Side-chain replacements in a minibinder against a fungal methyltransferase

An aspartate stood out at this site, an acidic residue in an otherwise hydrophobic stretch of strand. It belonged to our target, protein-L-isoaspartate(D-aspartate) O-methyltransferase from Dikarya. Every structure and effect on binding here was computed, so each is a plausible estimate rather than a measurement.

The target: MAWQCSGKSNYQLIENLFTCNLIKSERVRNAMLKVDRAHYSPSNPYNDSPQSIGFAATISAPHMHAHACEYLLPFLHPGARVLDIGCGSGYLSHVFAELITDAPASDGCVIGIDHIQGLVDMSLRNLAKSDEGRKLVESGKIKIVKGDGRKGWAEVDHTMPFMLAPLQQ

The starting binder, 67 residues long: MEWVVVIHGVRKRDIELVKRMAKQLFKDFGIKVEQIPVVKSEGDEPIVLFFVDDPYGQMPNMFKYLQ

The predicted pose of the binder on its target:
Amino acid sequence: MAWQCSGKSNYQLIENLFTCNLIKSERVRNAMLKVDRAHYSPSNPYNDSPQSIGFAATISAPHMHAHACEYLLPFLHPGARVLDIGCGSGYLSHVFAELITDAPASDGCVIGIDHIQGLVDMSLRNLAKSDEGRKLVESGKIKIVKGDGRKGWAEVDHTMPFMLAPLQQ
Amino acid sequence: MEWVVVIHGVRKRDIELVKRMAKQLFKDFGIKVEQIPVVKSEGDEPIVLFFVDDPYGQMPNMFKYLQ
Repeated sequence: MAWQCSGKSNYQLIENLFTCNLIKSERVRNAMLKVDRAHYSPSNPYNDSPQSIGFAATISAPHMHAHACEYLLPFLHPGARVLDIGCGSGYLSHVFAELITDAPASDGCVIGIDHIQGLVDMSLRNLAKSDEGRKLVESGKIKIVKGDGRKGWAEVDHTMPFMLAPLQQ
Repeated sequence: MEWVVVIHGVRKRDIELVKRMAKQLFKDFGIKVEQIPVVKSEGDEPIVLFFVDDPYGQMPNMFKYLQ
């Protein structure tokens, strides 16, 4: 049984996740190799654990990302459409985009939404750190927008304020 | 048209609430929910996934609403 698989580089981290069978497919392995976690995590980027990214937000552990990608893989075909709510650092949005944009003629896309402007700005800066990320943004294969992914939920939140988010007062 | 929707920042105690609220939002836009898997790991926040079908092209309107 494989557990957390830290590394000293992005290459080593992803290979350890693959050796530990947390990444199971070549598609997920190759996509995660293309996305350097150090561009998205300000500290301890290759530790297999969640890390703080500011704004009271975190980037999930690498094994969590691997698990999500492997679970989603049958639906993340080239040309798939992904809405990533609470996209944070932009890491998983980028990985999804690498999985679905194998073909240039593909009309697949990833739309990342976060309600915190600082995270929207950060995710775009992070994407700009690599040629791959810049090309995905320029081509429209990734869009990061400010929005409240809970906005449709705000009316339900107002009907249940004492259970989820008690109002100030 | 099929979409994958990924929701981060969900506390373990809120999983069922998020499922119900998101189902209602999709329903309000005429978006059909196919499956709602949850990815979990100890020490990390769950990720709630939706596999949805948008036969009337309403996802862009929902995007505008969320913005």

That aspartate was Asp84. The binder's first strand paired with the target strand carrying it, from Arg81 to Ile85, while its other strands lay against the target's helical residues from Met64 to Phe75. Each step below made replacements in the binder and was compared with the baseline, the best design up to that point.

Step 1. We began with I7V, R11L and F51V. In the binder's sheet, Ile7 touched target Ile85 and Phe51 touched target Leu72 and Phe75, while loop residue Arg11 had no lasting partner. The trio was expected to enhance affinity and became the baseline. Val7 kept Ile85, Val51 kept only Phe75, and binder Val4 and Leu49 gained contacts. A smaller residue at 51 may have let the sheet settle closer, though it was never tested alone.

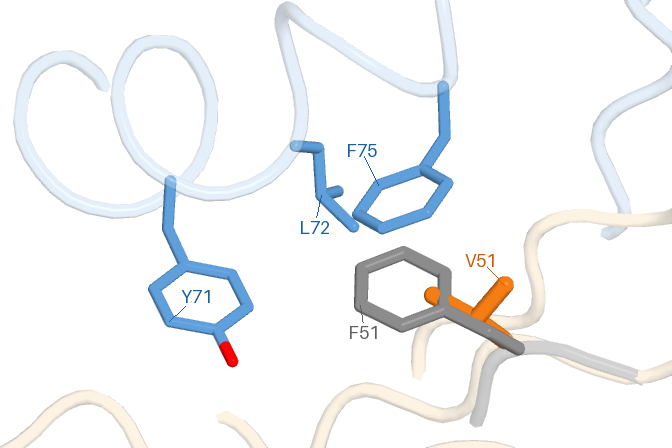
F51V beside target Tyr71, Leu72 and Phe75, with the old side chain gray, the new one orange and the target's residues blue. The close-ups each come from a single predicted structure, whose polar contacts are dashed; a bond that most other predictions lack is treated as absent in the text.

Step 2. Next came E2R, where the first strand grazed target Phe75, His77 and Arg81, and F63Y, where the second helix rested on target Leu83 and Ile111. Predicted affinity hardly moved, and the baseline stayed. Arg2 leaned on Phe75, and Tyr63 kept both partners, suggesting room for a hydroxyl.

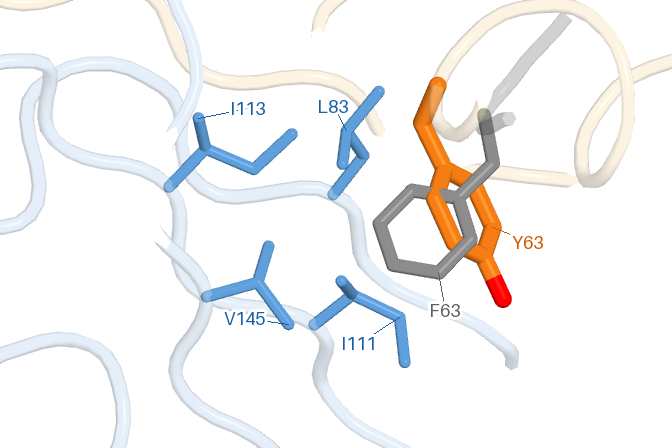
F63Y among target Leu83, Ile111, Ile113 and Val145.

Step 3. Y65K replaced a second-helix tyrosine that lay against target Lys151 and made a backbone hydrogen bond to it. No real change in affinity was expected, so it was set aside. Lys65 formed a salt bridge with target Glu155 instead, perhaps an even trade.

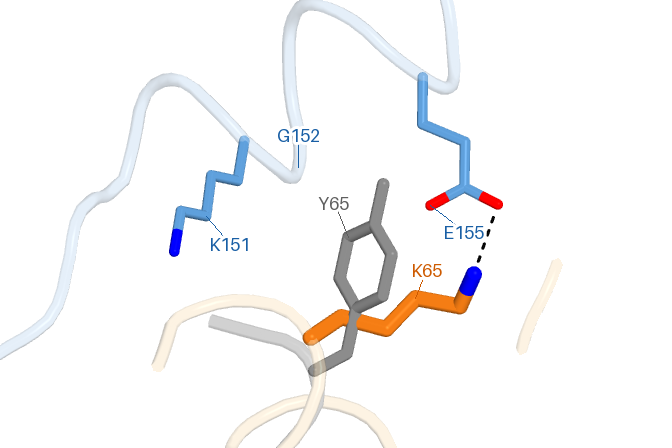
Y65K near target Lys151, Gly152 and Glu155.

Step 4. V5F altered a first-strand valine resting on target Leu83, and E42Y a loop glutamate that brushed target Trp3. The pair was expected to reduce affinity sharply and was dropped. Phe5 touched target Leu83 and Ile85, while Tyr42 found no stable partner. The ring may have crowded the paired strands, but the contacts did not settle the cause.

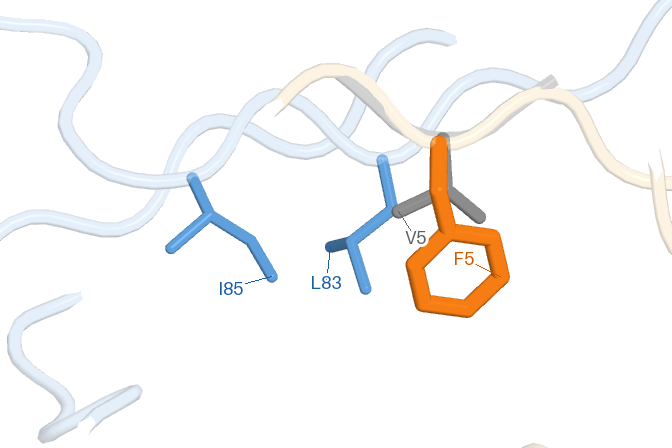
V5F next to target Leu83 and Ile85.

Step 5. With H8F we came to target Asp84. Binder His8, just past the first strand, hydrogen-bonded to it, paired backbones with target Ile85 and touched target Gly86 and Leu92. A large reduction in affinity was predicted, and histidine stayed. Phe8 kept the backbone bond and Leu92, but the binder shifted, probably because a phenyl ring offers no hydrogen-bond donor to the aspartate.

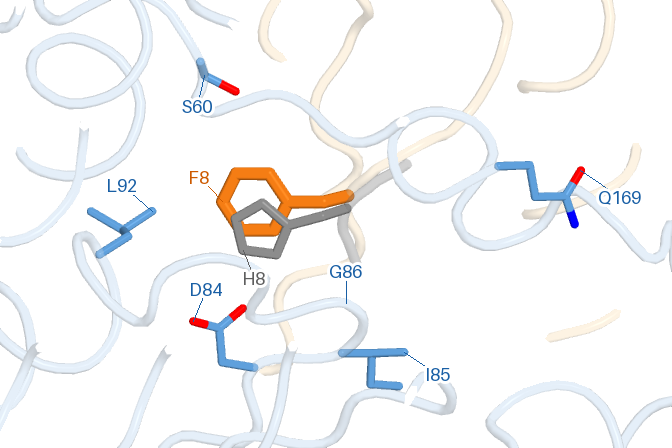
H8F with target Asp84, Ile85, Gly86 and Leu92.

Step 6. L11R returned arginine to a loop position where leucine had no regular contact. This was expected to enhance affinity, and it was carried forward. Arg11 only skimmed target Phe162, while binder Gln35 picked up target Phe75, too little for a clear explanation. By inference, the gain in step 1 came from one or both of the other replacements.

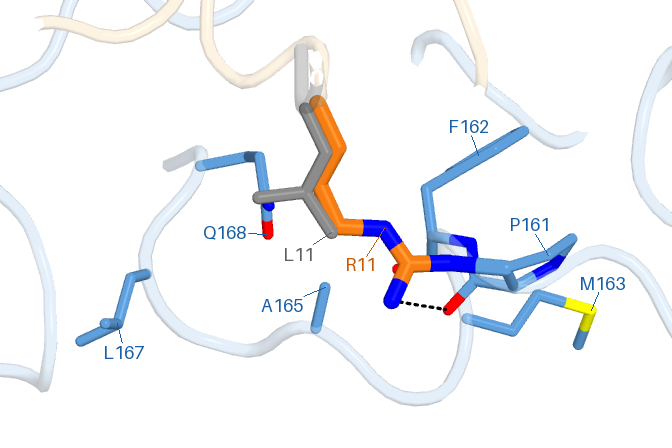
L11R near target Pro161, Phe162 and Met163.

Step 7. V5R and M21Y changed a strand valine touching target Leu83 and Ile85 and a first-helix methionine touching target Trp153 and Met160. Together they were expected to reduce affinity greatly, and neither was kept. The binder could not be placed reliably, leaving its contacts unknown. Burying a charge at position 5 was one plausible cause.

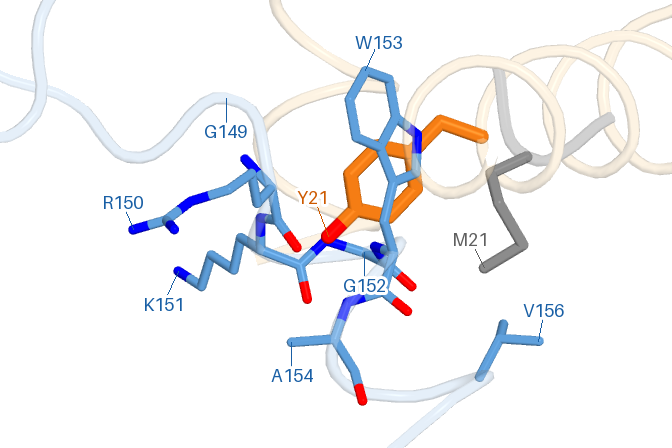
M21Y, with the variant laid onto the earlier design's pose, near target Gly152, Trp153 and Val156.

Step 8. S41Y and D44I shared a binder loop. Ser41 hydrogen-bonded to target His63 and touched Met64; Asp44 bonded to the backbone of target Ala61 and touched Pro50, Ser60 and Met64. Expected affinity fell steeply, so the baseline held. The binder moved, with Tyr41 against target His63, Met64 and His67, and Ile44 against Met64 alone. Losing both hydrogen bonds while adding bulk may have unseated the loop.

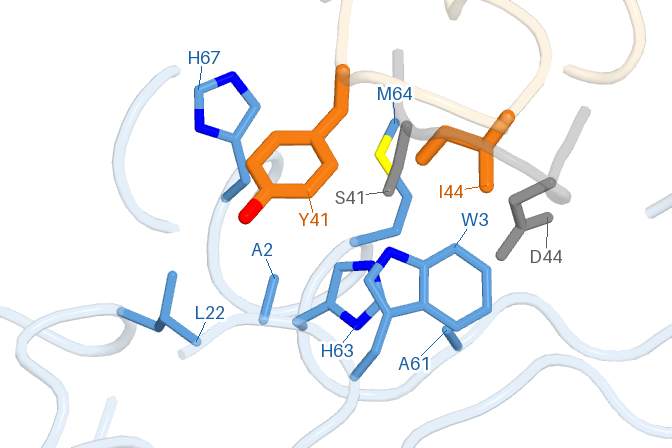
S41Y and D44I beside target Ala61, His63, Met64 and His67.

Step 9. H8N changed the partner of target Asp84, and M21A shortened the methionine lying on target Trp153 and Met160. Affinity was predicted to stay about level, and neither was adopted. Ala21 still reached Trp153. Asn8 kept the Asp84 bond and added bonds to the backbone of target Ile85 and Gly86, which may have offset the lost packing.

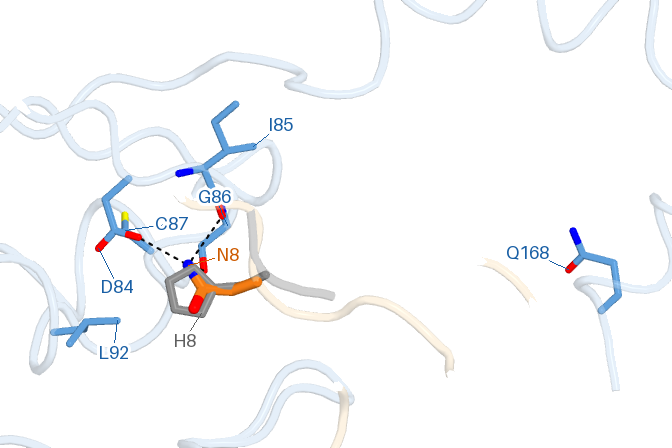
H8N with target Asp84, Ile85, Gly86 and Leu92.

Step 10. P37G removed a second-strand proline lying on target Tyr71, and F63I a ring touching target Leu83, Ile111 and Val145. The combination was expected to enhance affinity and became the baseline. Ile63 kept Leu83 and Ile111. Gly37 scarcely reached Tyr71, but binder Gln35 and Leu49 now packed against it, and the backbone of binder Ile36 hydrogen-bonded to it. Removing proline may have freed the strand, although neither replacement was isolated.

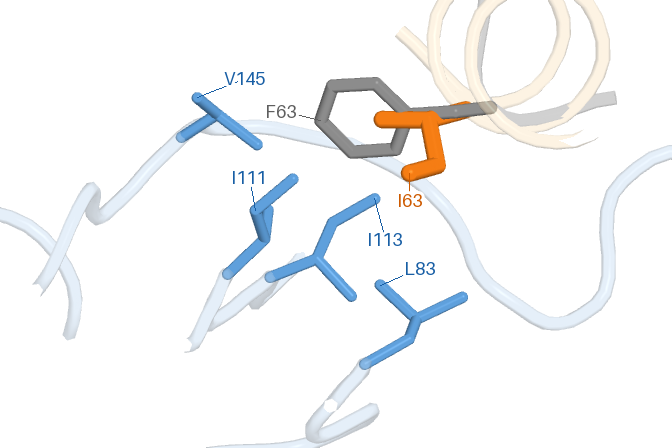
F63I among target Leu83, Ile111, Ile113 and Val145.

Step 11. H8N was then tried alone, on a histidine that now also touched target Gln169. It was expected to leave affinity essentially unchanged, and His8 remained. Asn8 gave up target Leu92 and Gln169 but bonded to Asp84 and the nearby backbone, suggesting that hydrogen bonding mattered more here than a ring.

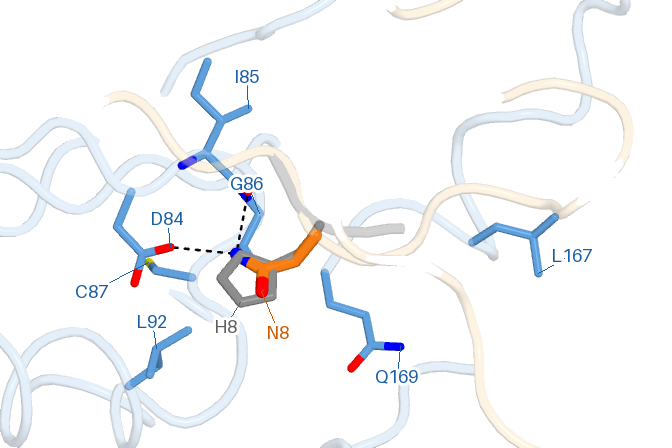
H8N beside target Asp84, Gly86, Leu92 and Gln169.

Step 12. Q35K and L49H both lay in the binder's sheet. Gln35 hydrogen-bonded to target Tyr71 and touched Phe75, while Leu49 contacted target Ala68, Tyr71 and Leu72. The prediction was for similar affinity, and the baseline stood. Lys35 kept Phe75 and His49 kept Tyr71 and Leu72, but both of the second strand's hydrogen bonds to Tyr71 disappeared, so these were apparently dispensable.

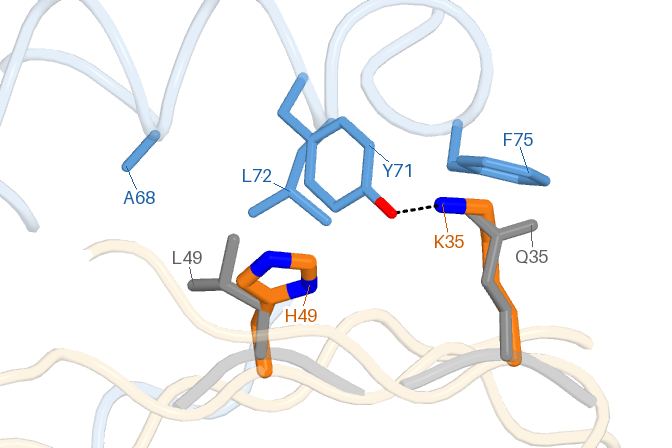
L49H and Q35K against target Ala68, Tyr71, Leu72 and Phe75.

Step 13. V6W enlarged a valine in the paired strand that touched target Phe96, and Q67L changed the last residue, which touched target Val145. A severe reduction in affinity was expected, and both were discarded. Leu67 kept its contact. Trp6 additionally reached target Ala68, Leu72 and Leu92, but binder Gln35 lost target Tyr71, as though the indole had wedged the surfaces apart.

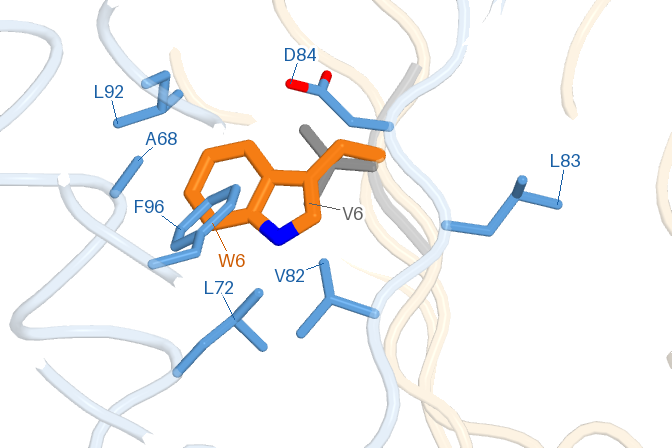
V6W among target Ala68, Leu72, Leu92 and Phe96.

Step 14. H8W put a larger ring in place of the histidine bonded to target Asp84. It was expected to reduce affinity and was not kept. Trp8 preserved that bond and reached target His65, but binder Val4 and Gln35 lost contacts. Its bulk probably carried a cost, while its ring NH may explain a milder penalty than phenylalanine's.

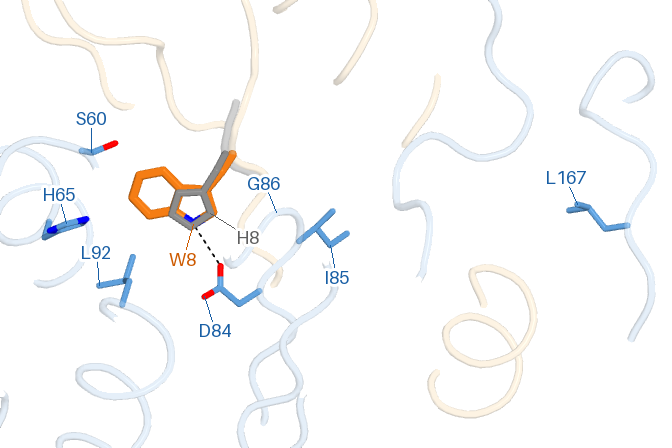
H8W with target His65, Asp84, Gly86 and Leu92.

Step 15. V7I, H8N and A22S changed residues that, respectively, touched target Ile85, bonded to target Asp84 and grazed target Trp153 from the first helix. Modelled affinity was much the same, leaving the baseline in place. All three kept those partners, which likely explained the tolerance.

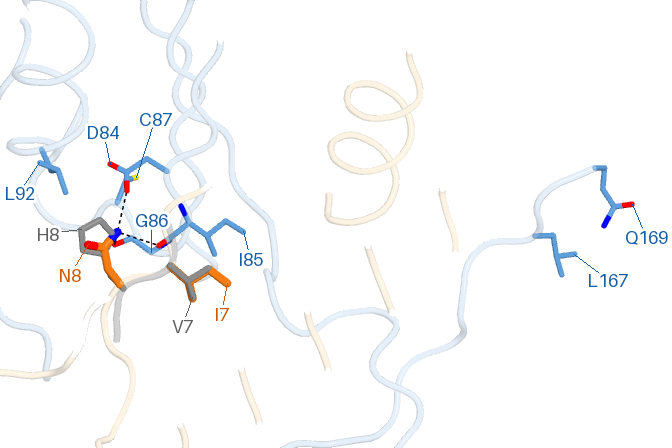
H8N and V7I near target Asp84, Ile85 and Gly86.

Step 16. H8N, facing target Asp84, was combined with E42P and L66M. Loop residue Glu42 had no settled contact, while second-helix Leu66 touched target Ile113, Asp148 and Gly149. Little difference in affinity was expected, and nothing was carried forward. Asn8 bonded as before, and Pro42 stayed clear. Met66 switched to target Ile85 while keeping a backbone bond to Asp148, perhaps enough to hold the helix end.

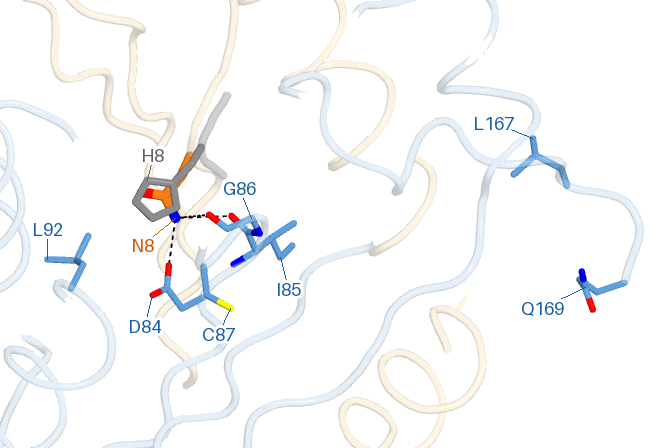
H8N alongside target Asp84, Ile85, Gly86 and Cys87.

Step 17. L17I altered a first-helix contact with target Met160, and D44M replaced the loop aspartate bonded to target Ala61. The predicted effect on affinity was neutral, so the baseline remained. Ile17 lost its contact, while Met44 spread over target Trp3, Pro50, Ser60, Ala61 and Met64. Broader packing seemingly made up for the missing hydrogen bond.

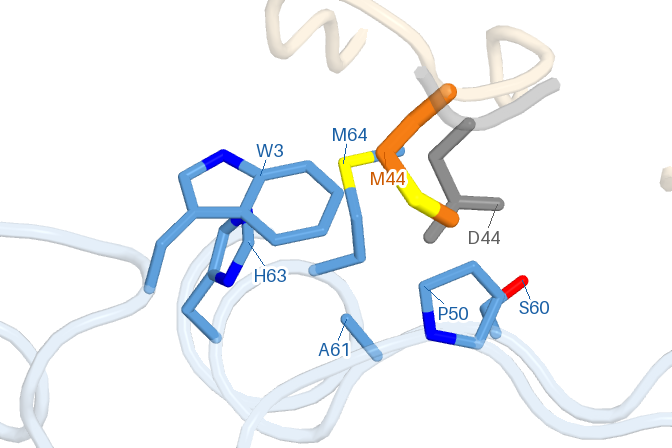
D44M among target Trp3, Pro50, Ser60, Ala61 and Met64.

Step 18. D44K changed that same aspartate, I47V a third-strand contact with target Met64, and L66P the leucine bonded to target Asp148. This set was expected to reduce affinity heavily and was rejected. The binder shifted: Lys44 kept only target Pro50, Val47 hardly met Met64, and Pro66 had no lasting contact. Proline lacks a backbone NH and disrupts helices, making it a suspect, though any of the three could have contributed.

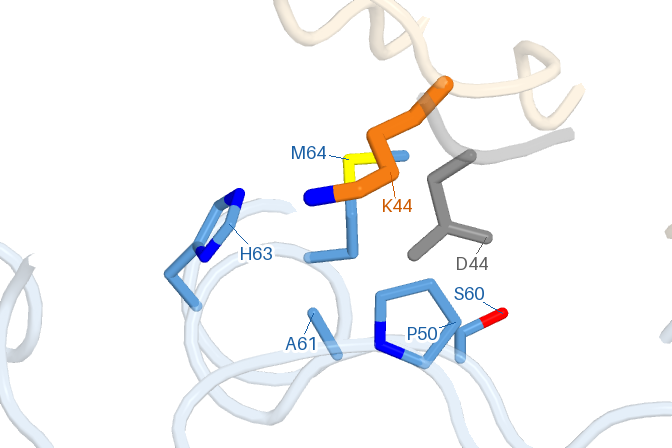
D44K near target Pro50, Ser60, Ala61 and Met64.

The best design was therefore the one from step 10, which differed from the start by I7V, P37G, F51V and F63I. It was expected to have much higher affinity than the start, and its interface was predicted with confidence.

Its sequence: MEWVVVVHGVRKRDIELVKRMAKQLFKDFGIKVEQIGVVKSEGDEPIVLFVVDDPYGQMPNMIKYLQ

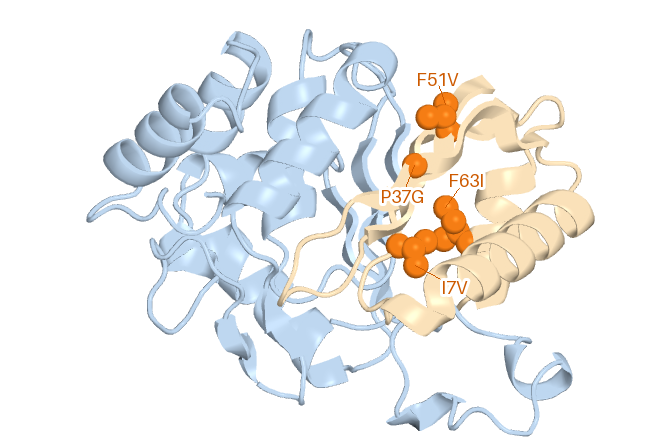
The whole final complex, with the target pale blue, the binder pale orange and the side chains that differ from the start as orange spheres.

So what did this target want? The predictions favored a binder strand paired with target Arg81 to Ile85, carrying compact hydrophobic side chains at positions 4 to 7. At binder position 8 they favored a modestly sized hydrogen-bond donor for target Asp84, either histidine or asparagine. Against the target's helical face, the preferred binder offered Gly37, Val39, Leu49 and Val51, with Ser41 and either aspartate or methionine at 44 in the adjoining loop. Elsewhere it carried Arg11, Ile63 on target Leu83 and Ile111, and leucine at 66, where methionine was also tolerated.

The predictions disfavored phenylalanine or tryptophan at binder position 8. With less certainty, because these came in combinations, they also argued against bulk or charge at 5, tryptophan at 6, tyrosine at 41, isoleucine or lysine at 44, and proline at 66.